Side-chain replacements in a minibinder against a VOC family protein

An exposed isoleucine stood out from one helix of the target, a VOC family protein from the Terrabacteria group, with loops and strands lying alongside it. A helical minibinder of 92 residues was designed against this patch.

Target sequence: MIGLGNNVHVFAKPHRREAMRHLFEDLLQCGPVVTIEHPGMAEPMLIVRFPEGGSLSIEFTPDASDSEEPRLATWLELRTQEPITAIDALRSARIREVKHPGHPFYFMAPGGLVFTIVSATP

Starting binder sequence: GFEELRKEYKAIMSGKKTPNYKELGEKGIKQYEETKKNFDKYSKEEAKKRLIVILEVAWYLLQTDEISPEMRAELKKLEDEAWDLLAEARAR

That isoleucine was target I84, and at the start it was surrounded by I52, L55, E56 and W59 from binder helix 3 and W83 from helix 4. Each variant was made from the best design up to that point, called the parent sequence, and compared with it. All structures and binding changes came from computational predictions of the interface, and none was measured.

1. W83Y replaced the helix 4 tryptophan that lay across target I84, I87, D88 and R91. The variant showed reduced predicted binding, and the parent sequence was kept. The binder could not be placed reliably, so the new contacts were unknown, but a smaller ring may have covered this stretch of target helix less well.

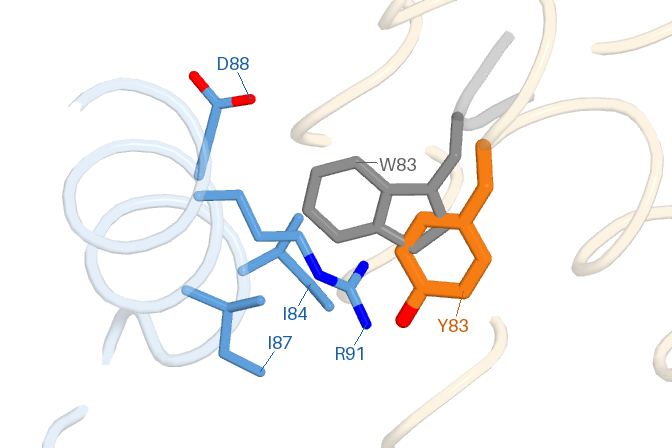
W83Y, with the old side chain in gray, the new one in orange, and target I84, I87, D88 and R91 in blue. The close-ups each come from a single predicted structure, whose polar contacts are dashed; the text goes by what most predictions agree on, which may be fewer bonds.

2. W59Y changed the helix 3 tryptophan that touched target P83, I84, I87, P104 and F105. This variant was predicted to be affinity-enhancing and became the parent sequence. The tyrosine traded P104 for H103 and hydrogen-bonded to the target backbone at F105 and I117. Binder M13, Y60 and L62 gained contacts with target Q81, S119 and H103, respectively, while binder I52 left I84. The slimmer ring probably let helix 3 settle more comfortably.

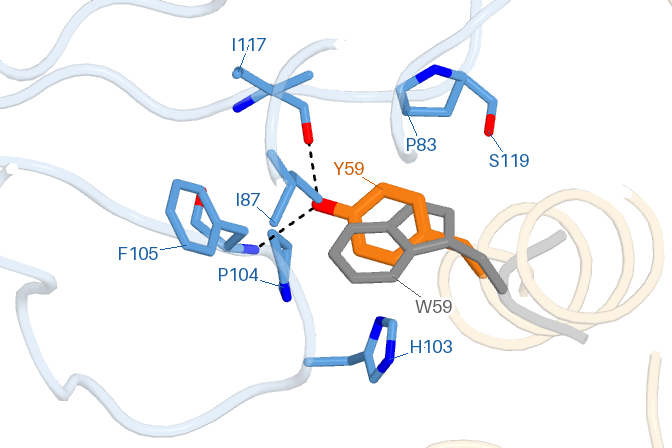
W59Y among target P83, I87, H103, P104, F105, I117 and S119.

3. L62M and Q63K altered neighbors on helix 3, where L62 rested against target H103 and Q63 touched V118 and S119, hydrogen-bonding to the serine's side chain and backbone. Together they greatly weakened predicted binding and were dropped. M62 still met H103, but K63 kept only V118, and binder Y60 lost target T121. The missing hydrogen bonds were a plausible cause, although the methionine could have contributed.

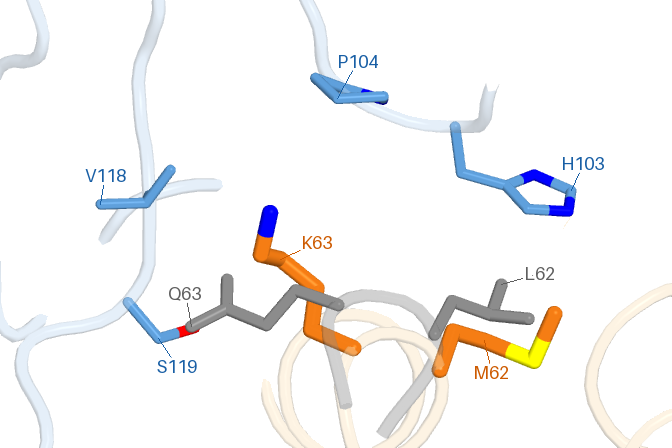
L62M and Q63K beside target H103, P104, V118 and S119.

4. R90D reversed the charge of a helix 4 arginine that formed a salt bridge with target D88. The variant was expected to bind far more weakly than the parent sequence and was set aside. No dependable arrangement of the complex emerged. An aspartate facing D88 would presumably have turned attraction into repulsion.

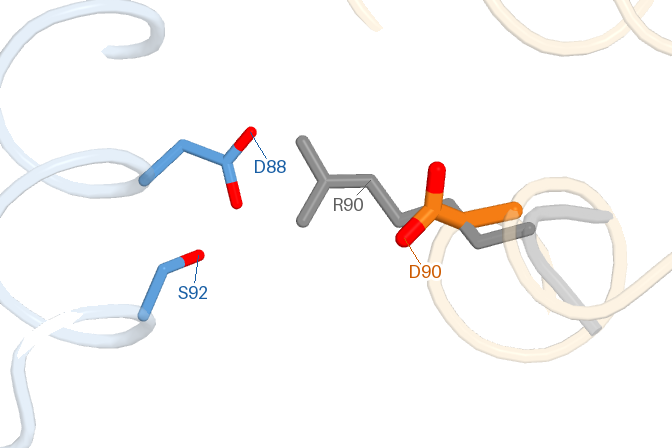
R90D near target D88 and S92, with the variant overlaid on the parent's pose.

5. Y60T and W83V shrank two aromatic residues: Y60 on helix 3, which touched target S119 and T121, and W83, which covered the target helix from I84 to R91. With both in place, the modelled binder fell far short of the parent sequence, which was retained. Its position on the target was uncertain. Lost aromatic surface was a likely reason, consistent with W83Y, but the share due to Y60T could not be separated.

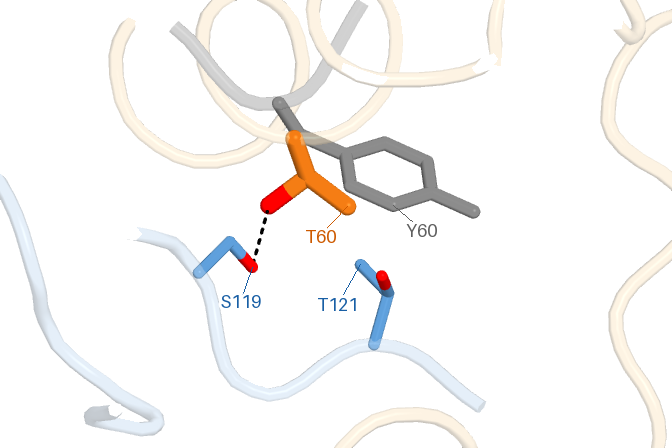
Y60T next to target S119 and T121.

6. Y59F removed the hydroxyl from the tyrosine that bonded to the target backbone at F105 and I117, while R90K changed the partner of target D88. The variant showed improved computed binding, and both replacements were carried forward. F59 gave up those hydrogen bonds, kept its other contacts and added target V118. K90 preserved the salt bridge and hydrogen-bonded to target S92. Binder I52 regained I84, although E56 lost its bond to the I84 backbone and Q63 lay less closely against S119. A better hydrophobic fit, the new lysine bond or both could have accounted for the gain.

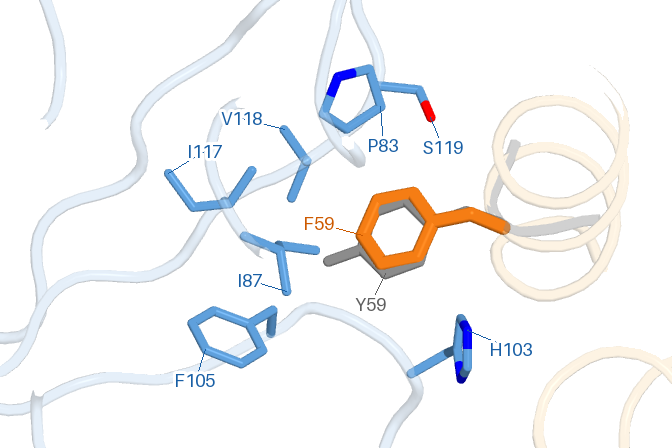
Y59F among target P83, I87, H103, F105, I117, V118 and S119.

7. L55F and E56Y put rings on helix 3 where L55 had touched target I84 and E56 had touched P83 and I84. The variant was predicted to be strongly affinity-lowering and was not kept. It had no well-defined placement, perhaps because adjacent bulky side chains crowded the protruding isoleucine.

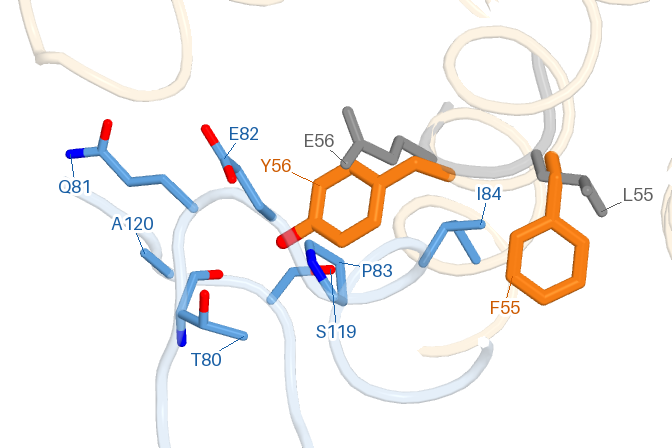
L55F and E56Y overlaid on the parent's pose, near target Q81, E82, P83 and I84.

8. E56R reversed the charge beside target P83 and I84, and F59I removed the ring nestled among P83, I84, I87, H103, F105 and V118. These replacements sharply weakened modelled binding, so the parent sequence stood. The complex was too uncertain for contacts to be read. Isoleucine may have filled the ring's space poorly, though the long arginine could also have interfered.

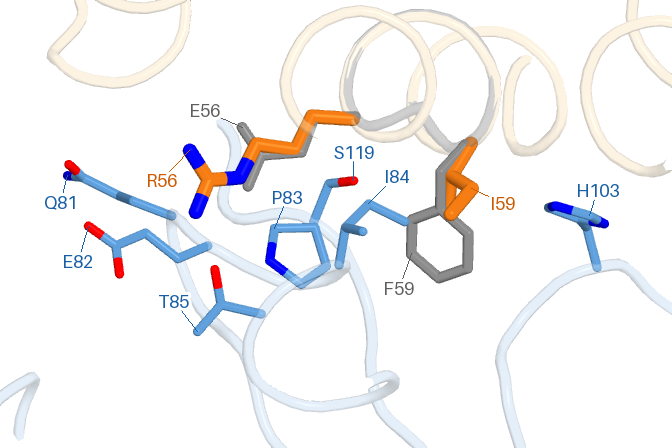
E56R and F59I overlaid on the parent's pose, with target E82, P83, I84, H103 and S119.

9. Q63V replaced the glutamine that touched target V118 and bonded to S119, while E79K replaced a helix 4 glutamate hydrogen-bonded to target H103. The computed call was much worse, and neither was retained. No trustworthy placement was found. Valine's side chain cannot form hydrogen bonds and lysine's cannot accept them, so both polar links may have been lost.

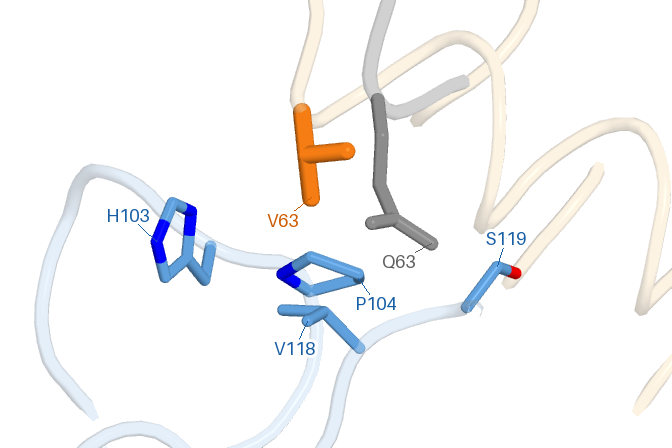
Q63V beside target H103, P104, V118 and S119.

10. G15Y changed a loop glycine that had no stable contact with the target, and L55F enlarged the leucine against target I84. The variant was expected to bind much more weakly than the parent sequence and was discarded. Its binding position was unresolved. Crowding by F55 would fit both this result and variant 7, but that replacement was never tested alone, and losing the flexible glycine might have strained the binder's loop.

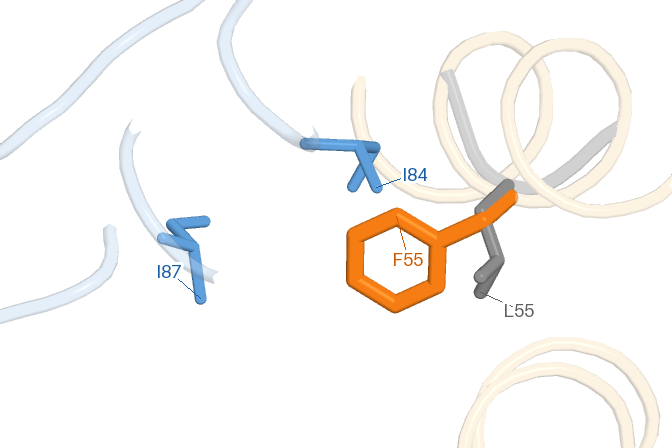
L55F overlaid on the parent's pose, next to target I84 and I87.

11. Y9Q replaced a helix 1 tyrosine that grazed target Q81 and P83, and E79Q neutralized the glutamate bonded to target H103. The prediction came out worse, leaving the parent sequence in place. Neither glutamine held a steady contact. Binder F59 and L62 also lost H103 and E56 lost P83, although Q63 moved against S119. The grip on the histidine seemed to have loosened, but the effect could not be assigned to either replacement alone.

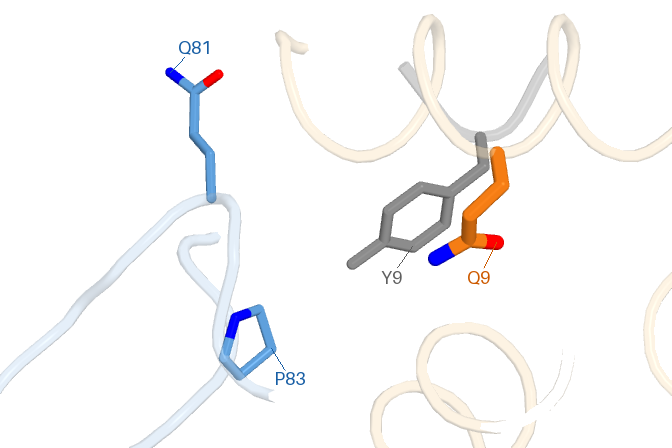
Y9Q near target Q81 and P83.

12. L62S put a small polar residue where the helix 3 leucine had leaned on target H103. With it, the binder was predicted to underperform the parent sequence, and the leucine stayed. S62 only brushed target P104. Binder Q63 gained a contact with P104, but F59 and E79 both lost H103, suggesting that the leucine had helped hold the histidine against its other partners.

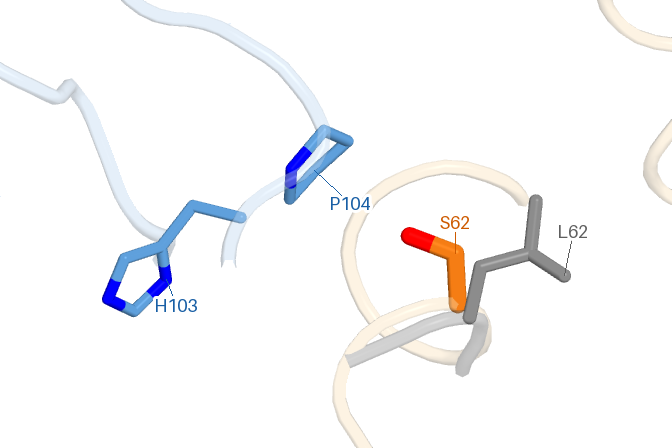
L62S beside target H103 and P104.

13. K90N shortened and neutralized the helix 4 lysine that paired with target D88 and bonded to S92. The variant showed reduced binding in the prediction and was not carried forward. The asparagine scarcely reached D88, and both interactions disappeared, probably because they needed the lysine's length and charge.

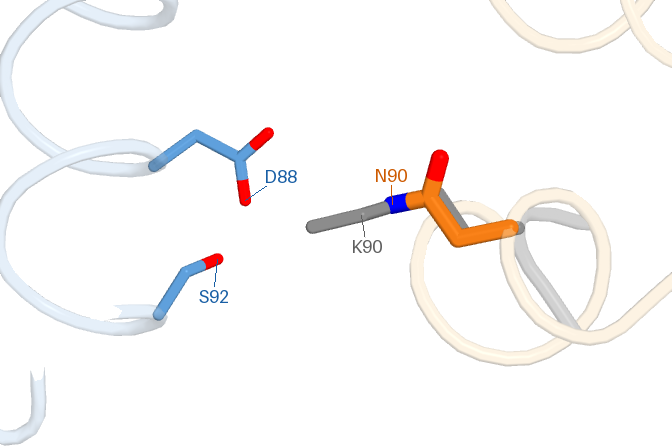
K90N facing target D88 and S92.

14. K76E reversed a helix 4 charge that had no consistent target contact, and K90N again replaced the partner of target D88 and S92. This variant was computed to be affinity-lowering, so the parent sequence remained. E76 found no steady partner and N90 made only glancing contact with D88. Since K90N alone had a similar outcome, it could have explained the decline without any effect from K76E.

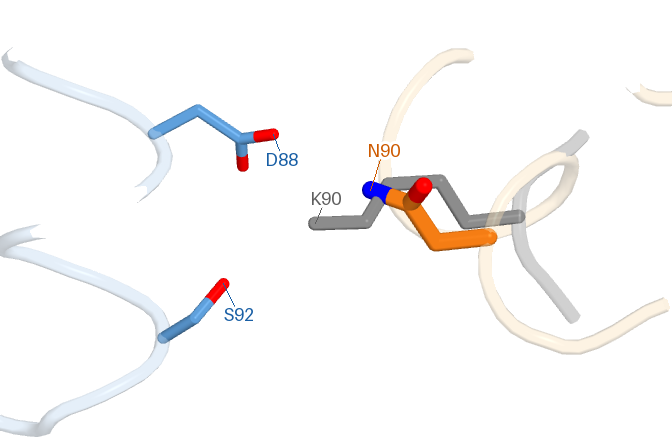
K90N in the variant that also carried K76E, with target D88 and S92.

15. E56N placed a shorter, neutral amide on helix 3 where glutamate had rested against target P83 and I84. The variant was expected to bind more tightly and became the new parent sequence. N56 kept both contacts and hydrogen-bonded to target E82 and the backbone of I84, while binder Y9 gained a bond to the backbone of target Q81. The amide probably suited this spot because it could both donate and accept hydrogen bonds without putting a negative charge beside E82.

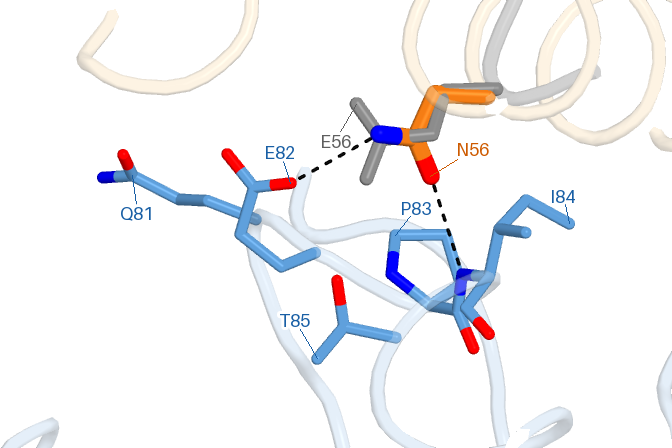
E56N among target Q81, E82, P83, I84 and T85.

16. E79F exchanged the glutamate bonded to target H103 for a hydrophobic ring. The replacement severely weakened predicted binding and was rejected. The binder adopted a different pose, with F79 against target R49, outside the original site. Losing the histidine bond and exposing a greasy side chain may both have encouraged the shift.

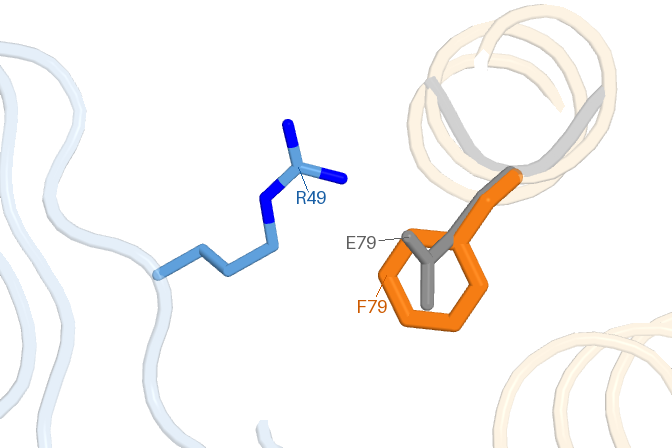
E79F near target R49, with the parent binder overlaid on the new pose.

17. N56K replaced the asparagine bonded to target E82 and the I84 backbone, and E79G removed the side chain bonded to target H103. The modelled verdict was far worse, and both were dropped. K56 formed a salt bridge with E82 and still touched I84, but lost the backbone bond and P83, while G79 made no lasting contact. Binder Y9 and M13 came away from target Q81, and M13 from S119, although L62 gained P104 and Q63 gained S119. The new charge pair apparently could not offset the losses, and glycine may also have destabilized helix 4.

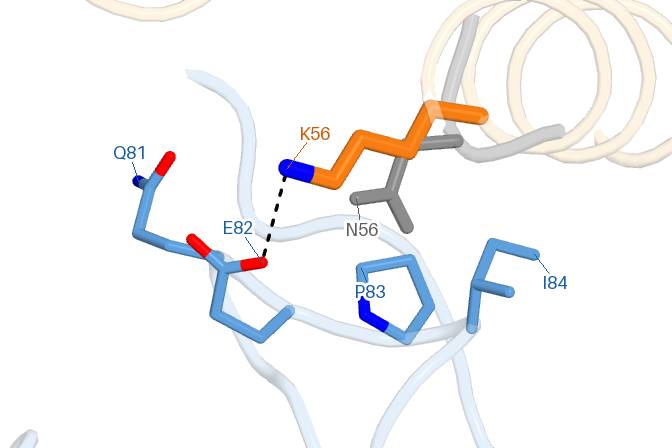
N56K beside target Q81, E82, P83 and I84.

18. F59W enlarged the ring seated between the target helix and H103, P104, F105, I117 and V118, while K90T shortened the partner of target D88 and S92. With these in place, the binder was predicted to trail the parent sequence by a wide margin, and neither was kept. No reliable complex was obtained. Both could have contributed, since tryptophan had already ranked below tyrosine at 59 and another short, neutral residue had fared poorly at 90.

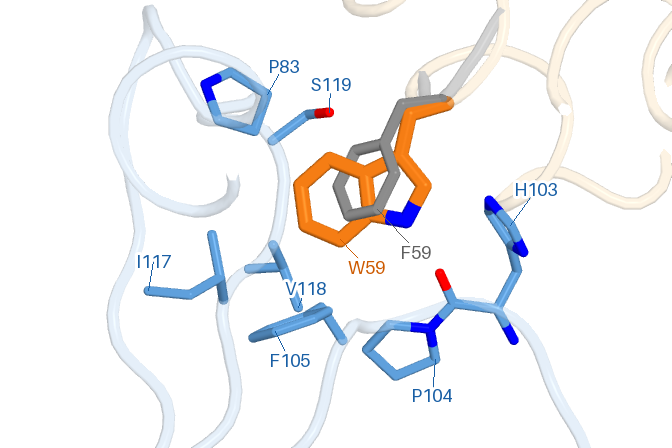
F59W overlaid on the parent's pose, among target P83, H103, P104, F105, I117 and V118.

The best design overall was variant 15, which differed from the start by E56N, W59F and R90K. It ranked far above the starting design in predicted binding, and its interface was modelled with confidence.

Final binder sequence: GFEELRKEYKAIMSGKKTPNYKELGEKGIKQYEETKKNFDKYSKEEAKKRLIVILNVAFYLLQTDEISPEMRAELKKLEDEAWDLLAEAKAR

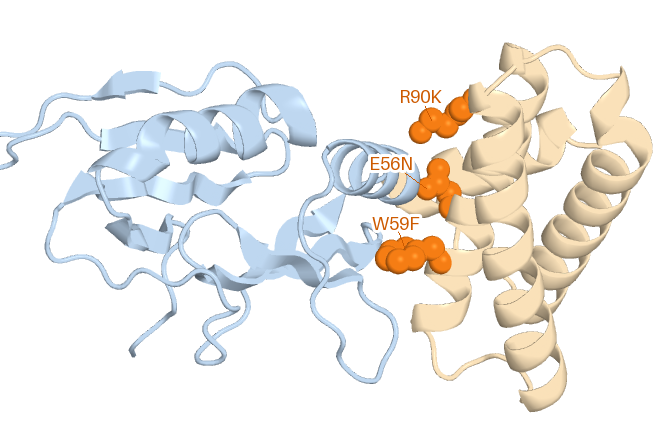
The final complex, with the target in pale blue, the binder in pale orange and the side chains changed from the start as orange spheres.

Against this target, the predictions favored a closely fitted hydrophobic center. Binder I52, L55, F59 and W83 enclosed target I84, with F59 also reaching toward F105 and V118. Position 59 did best with a single aromatic ring: tyrosine beat tryptophan, and phenylalanine ranked higher still when accompanied by R90K. Position 83 preferred tryptophan to tyrosine, and position 62 preferred leucine to serine against target H103.

Around that center, the predictions favored well-matched polar side chains: asparagine at binder position 56 for target E82 and the I84 backbone, glutamate at 79 for H103, and a long, positive residue at 90 for D88. Binder Y60 and Q63 beside target S119, and Y9 beside Q81, also looked worth keeping, although they were only replaced in combinations. The clearest things to avoid were a short or acidic residue at 90, phenylalanine at 79, and smaller side chains at 62 and 83. Paired replacements argued more tentatively against rings at 55 and 56 and long, positive side chains at 56 and 63.